The target was an HTH hxlR-type domain-containing protein from Bacteroidota.

Target sequence: MKKEFRSGCPISSALDVVGDKWSLLIIRDMLIKHKKTFKEISDSDEKIAPSILSARLKLLESYKLLSKTKIPENKKENIYLLTEKGIRLTPIIVEFSLWGDTNMREFNKIKDIEGLNSDKSYIIQSVEDSYNAMVLNFQ

Starting nanobody (both chains numbered sequentially): QVQLAESGGGLVQPGGSLRLSCSASGGTFNKYGLGWYRQAPGKQRELVASILTFGRVTTNYADSVKGRFTISRDNVEKRVYLEMNNLKPEDTAVYYCNAPNPSGSYWGQGTQVTVSS

Structure prediction before any mutation:
């Protein structure tokens, strides 16, 4: 399963996978809001188009950042779950949020948040632990 | 180190309600990730409900309890609550509250909830 990369640079390689406008938002909603189905993930504040979402989920699966399974009861709705590799994006999601909160307010009306940079390790642990606990409910 | 203590469990009939409380003392109260968990005999501990603060406050629920349970918190009083309505026998378990800690987690005794006619 080889994908085309612009270079061997780790930063460039990461951007080639998740450097679009949508992939990190999909992962944010899975990590934070525990979204698991196509319908749930498509219902976002940023209003991702279904064709874009479909393509992004396939790409993220091909890089093993998430996997999909079927709901056992027959209805053909896929359940999407992050892999450990996907969950390791949590610190990056947290840093994007903190950076955006600090640096984008002059350009956009950003909602108030509890932005406590000194608490990053607790935030990251809380997000990862909550997600991992939810995943265990499907096992 | 924060110490978490659960209370409010008991015996209740199907369809009944209970409100669990969790108090925190000592240490730094982790307000970013708070959750209620439960464990029935012979089963793994499962997440029931969580509050996560990450830009916004988000609540999440296990599918089995959505619409019946409500998690809430009081950061000033360092308390976490679980309001449980329309209780079913399958909700029978020991309930624990927990806040993730990068140094590791220790689980207390929990509070027993038994739903039986």
């Amino acid at each position: 399963m080889k994908k085309e990369f612009r270079s061997g640079c780790p930063i460039s390689s990461a951007l080639d996978v998740v450097g679009d406008k949508w992939s990190l938002l999909i992962i944010r909603d899975m990590l934070i809001k525990h979204k698991k189905t196509f319908k749930e993930i498509s219902d976002s504040d940023e209003k991702i188009a279904p064709s874009i979402l479909s393509a992004r989920l396939k790409l993220l699966e091909s890089y093993k950042l998430l996997s999909k399974t079927k709901i056992p009861e027959n209805k053909k709705e896929n359940i999407y779950l992050l892999t450990e590799k996907g969950i390791r994006l949590t610190p990056i999601i947290v840093e994007f949020s903190l950076w955006g909160d600090t640096n984008m307010r002059e350009f956009n009306k950003i909602k108030d948040i509890e932005g406590l940079n000194s608490d990053k390790s607790y935030i990251i642990q809380s997000v990862e632990d909550s997600y991992n606990a939810m995943v265990l409910n499907f096992q | 180190q924060v110490q978490l203590a659960e209370s409010g469990g008991g015996l209740v009939q199907p369809g009944g309600s209970l409100r669990l409380s969790c108090s925190a003392s000592g240490g730094t109260f982790n307000k970013y990730g708070l959750g209620w968990y439960r464990q029935a005999p012979g089963k793994q501990r499962e997440l029931v409900a969580s509050i996560l603060t990450f830009g916004r406050v988000t609540t999440n629920y296990a599918d089995s309890v959505k619409g019946r349970f409500t998690i809430s918190r009081d950061n000033v009083e360092k308390r976490v609550y679980l309001e449980m309505n329309n209780l079913k026998p399958e909700d029978t378990a020991v309930y624990y509250c927990n806040a993730p800690n990068p140094s590791g987690s220790y689980w207390g005794q929990g509070t027993q909830v038994t739903v039986s006619s």

All structures and binding outcomes here were predicted by computation, and none was measured.

Round 1 introduced Gly55Leu in CDR2 and Pro100Ala in CDR3, a pair predicted to be tolerated. Leu55 reached the target's Arg28, where glycine had made little contact. Ala100 retained proline's contacts with target Ser126 and Asp129 and added Gln125. The mutations may have been individually neutral or may have offset each other, and the starting design remained the parent.

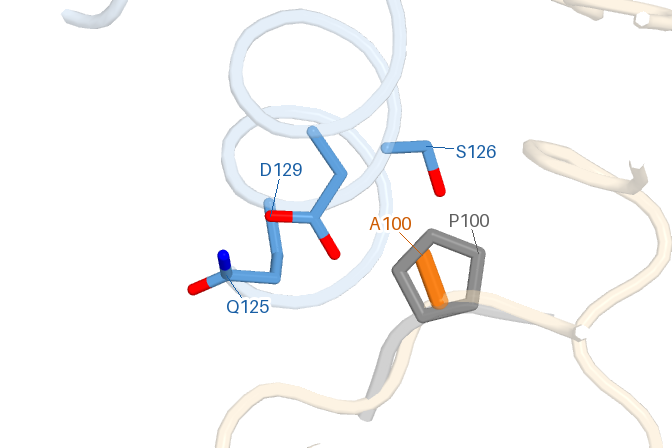
Pro100Ala beside target Gln125, Ser126 and Asp129, with the old side chain gray, the new one orange and target residues blue. These views use one predicted model apiece and draw its polar contacts as dashes; a bond that most other predictions lack is treated as absent in the text.

Round 2 combined Tyr32Phe in CDR1 with Leu52Tyr in CDR2, and predicted affinity was far lower. In the parent, the binder's Tyr32 hydrogen-bonded to target Asp119, while Leu52 lay against target Ile32, Ser126 and Val127. The mutant could not be placed on the target with confidence, so the effects of removing a hydroxyl and enlarging the leucine were unresolved.

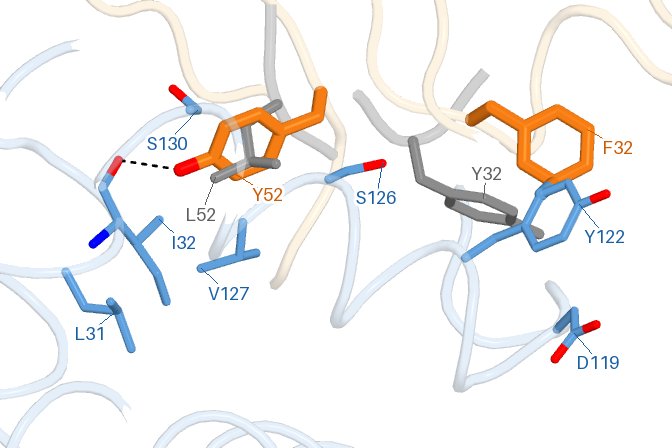
Tyr32Phe and Leu52Tyr, with target residues including Ile32, Asp119, Ser126 and Val127.

With Ser50Asn in CDR2, the modelled interface improved in round 3. Both serine and asparagine hydrogen-bonded to target Ser130, while the binder's neighboring Leu52 traded its contact with target Val127 for one with Ser130. The longer amide may have offered better bonding geometry or helped seat the leucine. This design became the parent.

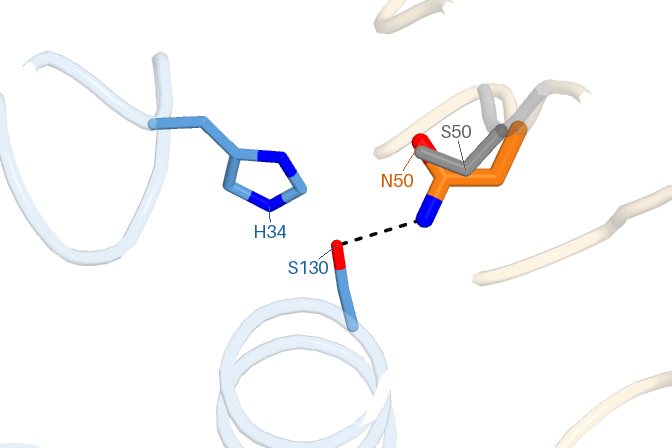
Ser50Asn with target His34 and Ser130.

In round 4, the CDR2 mutation Phe54Tyr was predicted to be damaging. Phenylalanine had occupied a largely hydrophobic patch formed by target Ile32, Ile93, Val94, Ser97 and Ile123. Tyrosine gained Arg28 but lost Val94 and Ile123, and the binder's Gly33 lost its backbone hydrogen bond to target Ser126. The added hydroxyl probably suited these greasy surroundings poorly, and it was not kept.

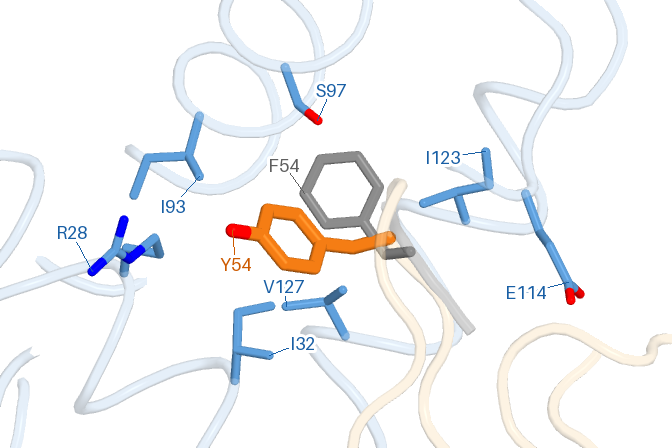
Phe54Tyr among target residues including Arg28, Ile32, Ile93, Ser97 and Ile123.

Round 5 tested Asn30Trp in CDR1, which left predicted affinity about the same. Asparagine had rested on target Tyr122, whereas tryptophan found no stable partner. The binder's Gly33 and Gly55 also lost backbone hydrogen bonds to target Ser126 and Glu114, respectively. The contacts did not explain why these losses cost so little. The parent was retained.

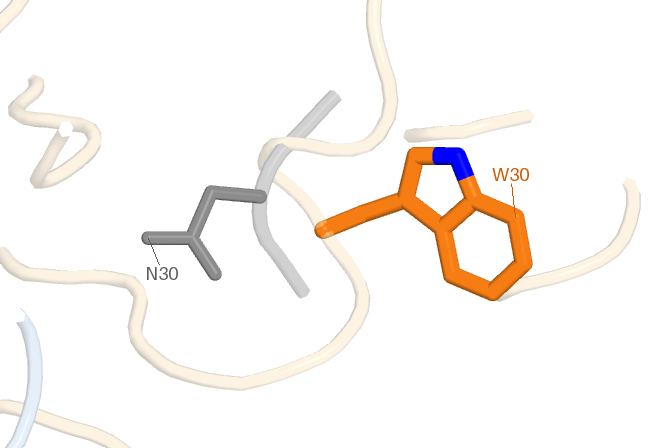
Asn30Trp, with the old binder overlaid on the new pose and no target residue close enough to be drawn.

Asn30Arg and the CDR2 mutation Val57Phe, paired in round 6, were expected to reduce affinity. Arg30 gave up the contact with target Tyr122, while Phe57 packed against target Glu114, which valine had only grazed. The binder's Lys31 gained contacts, but its Tyr32 came away from target Gly115 and Asp119. This suggested an unfavorable shift of CDR1, although neither mutation could be singled out. Both were dropped.

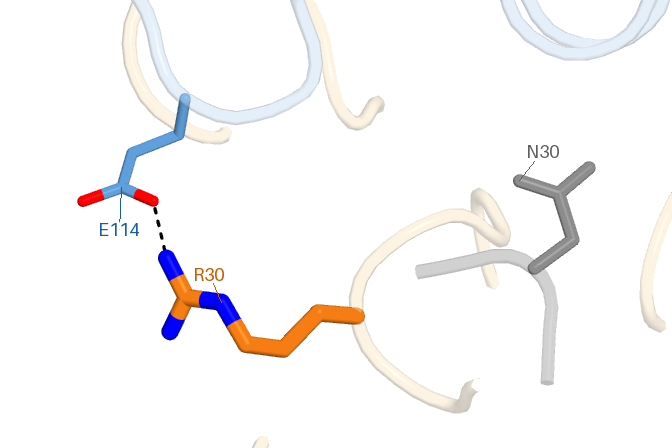
Asn30Arg near target Glu114, with the old binder overlaid on the new pose.

Round 7 brought Tyr32Trp together with Asn50Thr, and the modelled interface deteriorated. Trp32 still touched target Gly115, Tyr122 and Ile123 but lacked tyrosine's hydrogen bond to Asp119. Thr50 preserved the bond to target Ser130, yet the binder's Leu52 lost the contact with that serine gained in round 3. Either change could have been responsible, and the parent stood.

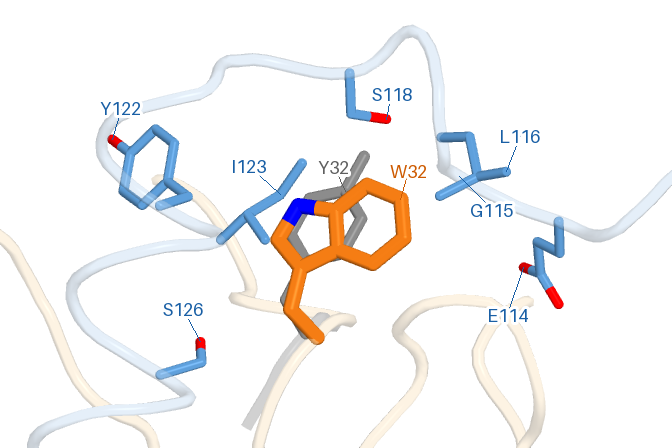
Tyr32Trp with target residues including Gly115, Ser118, Tyr122 and Ile123.

Gly55Ile, in round 8, was predicted to be advantageous. Glycine had made a backbone-to-backbone hydrogen bond with target Glu114, and isoleucine instead packed against target Ser97. Burying a branched hydrophobic side chain beside the patch occupied by binder residue 54 plausibly outweighed the lost bond. The similar leucine had brought no gain in round 1, but it came with another mutation on an earlier parent. Ile55 was carried forward.

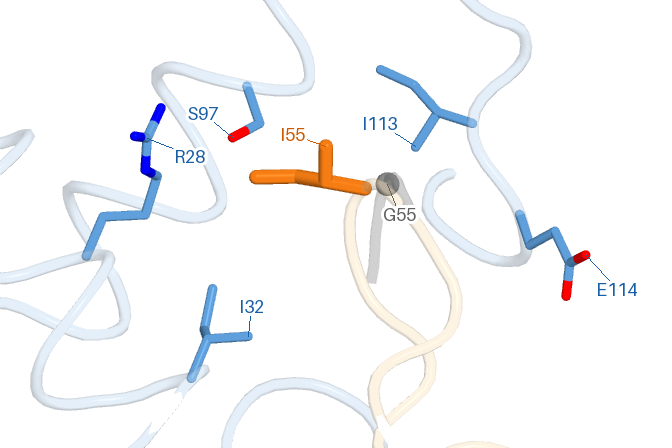
Gly55Ile with target Arg28, Ile32, Ser97, Ile113 and Glu114.

For Phe54Leu with Arg56Gly, both in CDR2, predicted affinity was higher in round 9. Leu54 kept phenylalanine's contacts with target Val94, Ser97 and Ile123 and added a backbone hydrogen bond to Ser97. Removing Arg56 sacrificed a salt bridge to target Asp45 but took a positive charge away from target Lys33 and Lys111. Elsewhere, the binder's Ile55 reached target Ile32, and its Tyr32 gained target Leu116 and a hydrogen bond to the Gly115 backbone. Better fit, reduced repulsion or both could have accounted for the gain, and the pair entered the parent.

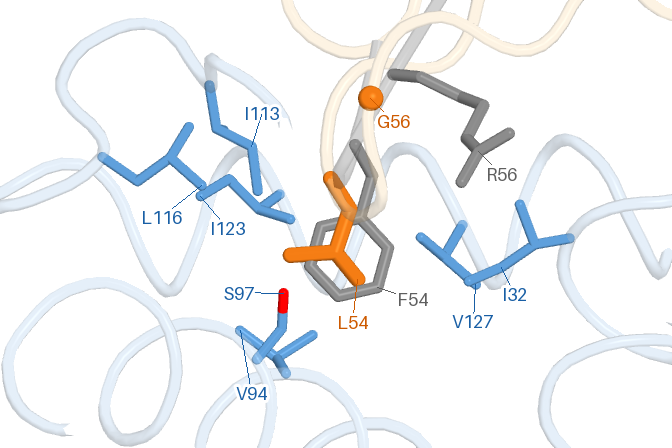
Phe54Leu and Arg56Gly, with target residues including Val94, Ser97, Ile113 and Ile123.

Round 10 tried Leu52Tyr alone, and the modelled interface deteriorated sharply. Leucine had fitted against target Ile32, Ser126 and Ser130. Tyrosine kept Ile32 and hydrogen-bonded to Ser130 and the Ser126 backbone, but the binder's Asn30 lost its hold on target Tyr122 and Ser126. The larger ring probably displaced nearby CDR1, at a cost the new bonds could not repay. Leucine stayed.

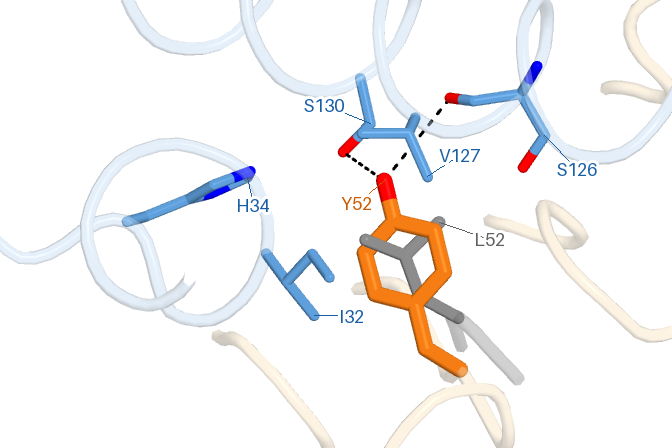
Leu52Tyr with target Ile32, His34, Ser126, Val127 and Ser130.

In round 11, Leu54Asp was expected to reduce affinity greatly. Aspartate touched only target Ile123, losing leucine's contacts with Val94 and Ser97, including the backbone hydrogen bond. The binder's Tyr32 also slipped off target Leu116 and Ile123. A carboxylate is costly to strip of water, and this hydrophobic patch probably offered little in return. The mutation was discarded.

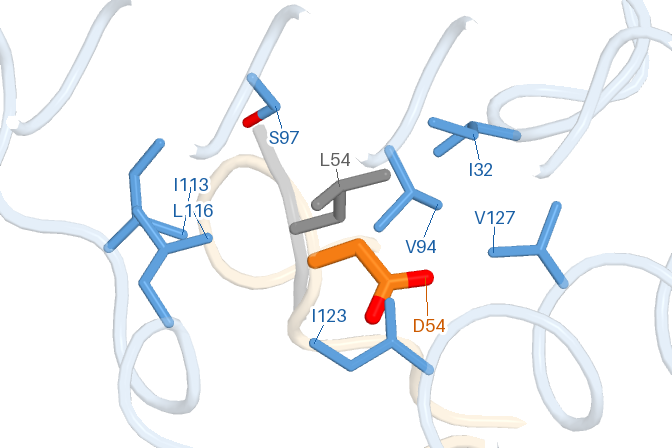
Leu54Asp among target residues including Val94, Ser97 and Ile123.

Round 12 turned to CDR3 with Pro102Thr, which was predicted to be severely damaging. Proline had rested on target Ser121 and Tyr122, and threonine kept only Tyr122. The binder's Tyr32 also lost its bond to the target's Gly115 backbone. These modest changes hardly explained so large an effect, though proline's rigid ring may have held the loop in shape. The parent was unchanged.

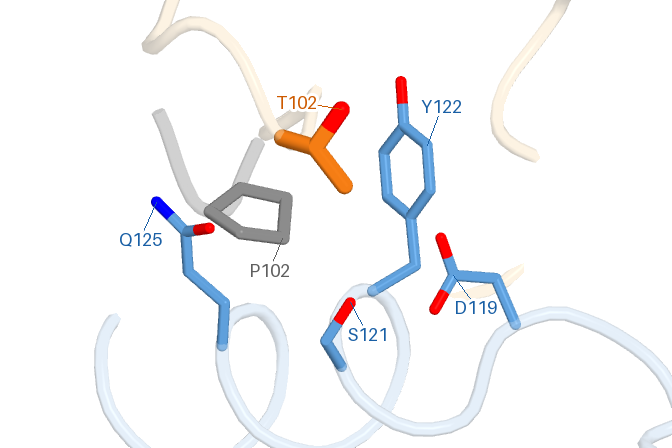
Pro102Thr with target Asp119, Ser121, Tyr122 and Gln125.

Tyr32Glu was predicted to be tolerated in round 13. Glutamate lost tyrosine's hydrogen bonds to target Gly115 and Asp119 and its packing on Ile123, but stayed against Leu116 and formed a backbone hydrogen bond to Ser126. This alternative arrangement may have compensated, suggesting that the aromatic ring was dispensable. With no clear gain, the parent kept tyrosine.

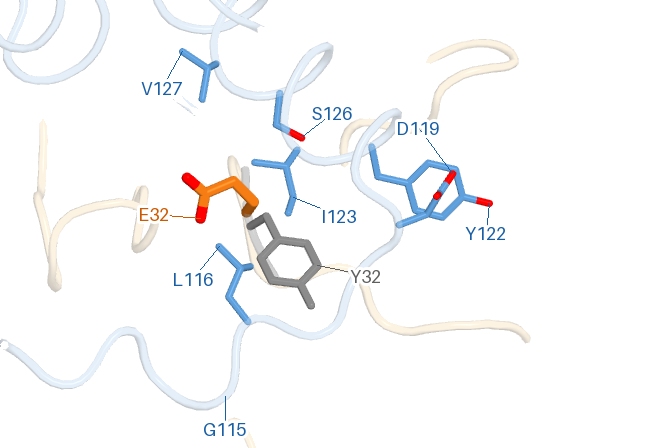
Tyr32Glu with target residues including Gly115, Leu116, Asp119, Ile123 and Ser126.

Round 14 paired Thr53Tyr and Gly56Gln in CDR2, and predicted affinity was lower. Both original residues had made little contact, whereas Tyr53 packed on target Glu114 and Gln56 hydrogen-bonded to target Lys111. However, the binder's Leu54 lost its backbone bond to target Ser97, and its Asn30 no longer bonded to target Ser126. One or both larger side chains may have pulled the loops out of position, and neither was adopted.

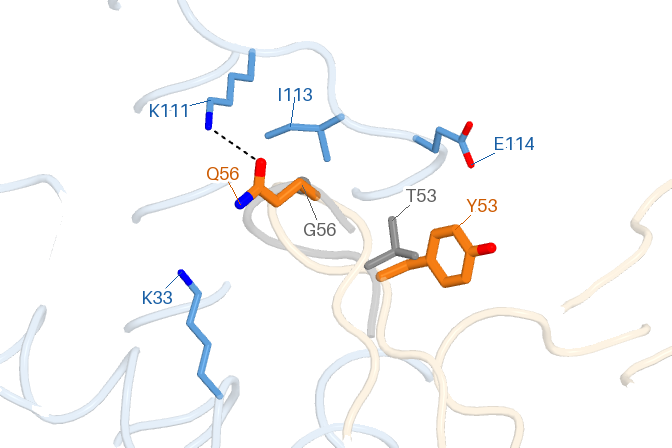
Thr53Tyr and Gly56Gln with target Lys33, Lys111, Ile113 and Glu114.

With Leu52Gly and Leu54Tyr in round 15, the modelled interface deteriorated drastically. The parent's leucines had covered target Ile32, Ser126 and Ser130 on one side and Val94, Ser97 and Ile123 on the other. No reliable binding geometry emerged for the mutant. Glycine presumably left a gap, and tyrosine at 54 had already fared poorly, but their separate contributions were unknown. The parent remained.

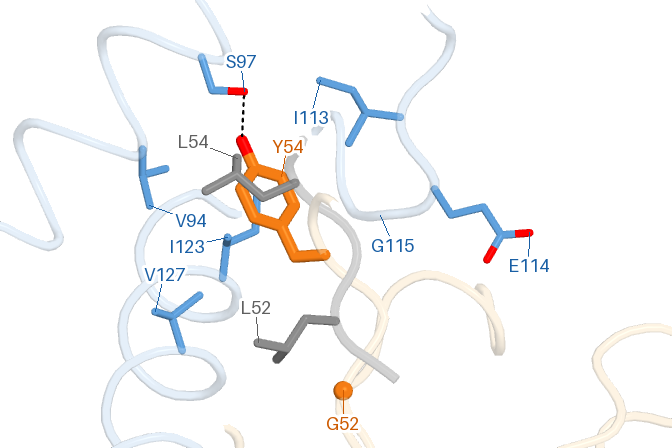
Leu52Gly and Leu54Tyr, with target residues including Val94, Ser97, Ile123 and Val127.

In round 16, Tyr32Ile with Pro100Ile was expected to reduce affinity substantially. The binder's new Ile32 touched target Gly115 and Tyr122 but made none of tyrosine's hydrogen bonds. Ile100 shifted from target Gln125 and Asp129 toward Tyr122, gaining a backbone bond there, while the binder's Pro102 lost target Ser121. Both positions had accepted other residues, so these particular branched side chains, singly or together, may have been the problem. Neither was kept.

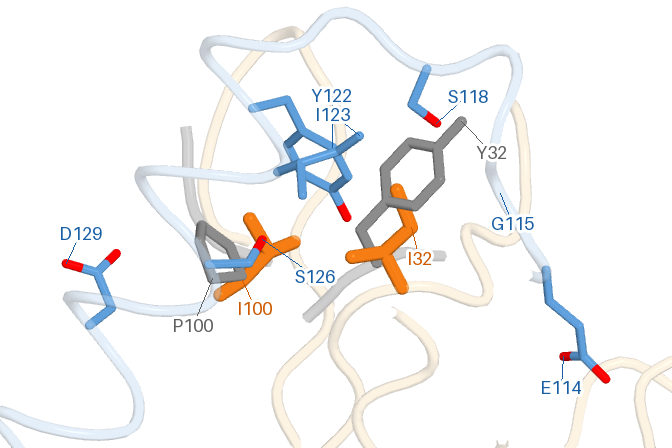
Tyr32Ile and Pro100Ile, with target residues including Gly115, Tyr122, Ser126 and Asp129.

Round 17 tested Asn30Phe, which was predicted to be damaging. Phenylalanine still lay against target Tyr122 but could not reproduce asparagine's hydrogen bond to Ser126, and the binder's Tyr32 lost its bond to the target's Gly115 backbone. Tryptophan had been tolerated on an earlier parent lacking both bonds, so their loss seemed a likelier cause than bulk alone. Asparagine was retained.

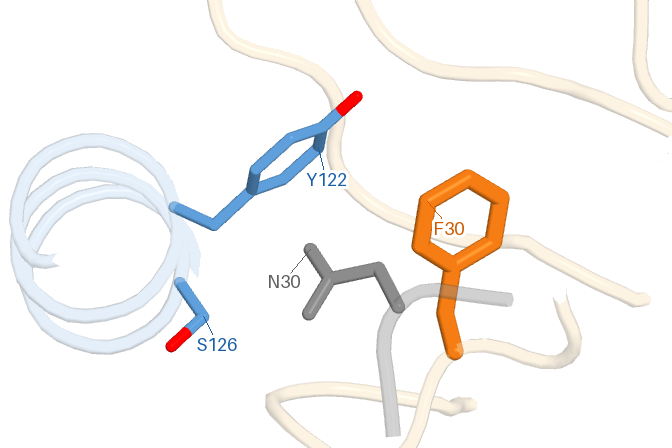
Asn30Phe with target Tyr122 and Ser126.

The best design was therefore the parent from round 9, carrying Ser50Asn, Phe54Leu, Gly55Ile and Arg56Gly. Its interface was modelled with confidence, and its predicted affinity was far higher than that of the starting nanobody.

Final sequence: QVQLAESGGGLVQPGGSLRLSCSASGGTFNKYGLGWYRQAPGKQRELVANILTLIGVTTNYADSVKGRFTISRDNVEKRVYLEMNNLKPEDTAVYYCNAPNPSGSYWGQGTQVTVSS

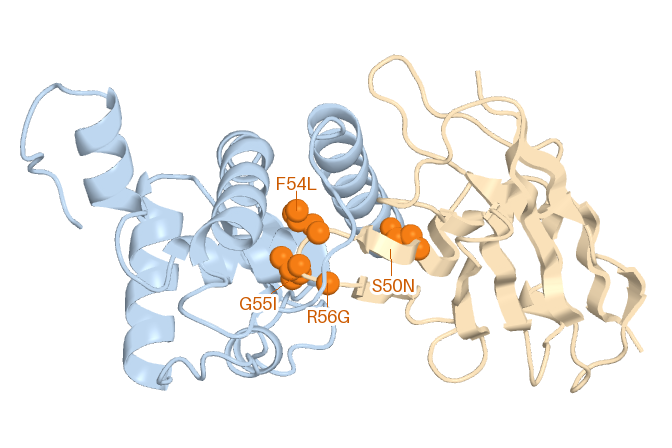
The whole final complex, with the target pale blue, the binder pale orange and side chains that differ from the start as orange spheres.

Overall, the predictions favored an interface centered on aliphatic side chains in CDR2: Leu52 against target Ile32, Ser126 and Ser130, Leu54 against target Val94, Ser97 and Ile123, and Ile55 against target Arg28 and Ile32. Around these they favored small amides, with Asn50 bonding to target Ser130 and Asn30 to target Ser126, and proline at 102 against target Ser121 and Tyr122. Binder position 32 accepted either tyrosine or glutamate. Glycine at 56, near the target's lysines, was favored over arginine, though only in combination with Leu54. The framework's Leu47 and Asn60 also contacted the target but were never varied.

The predictions argued against tyrosine at binder position 52, tyrosine or aspartate at 54, threonine at 102, phenylalanine at 30, and enlarging 53 and 56 together. New contacts often failed to help when they came at the expense of existing packing and hydrogen bonds.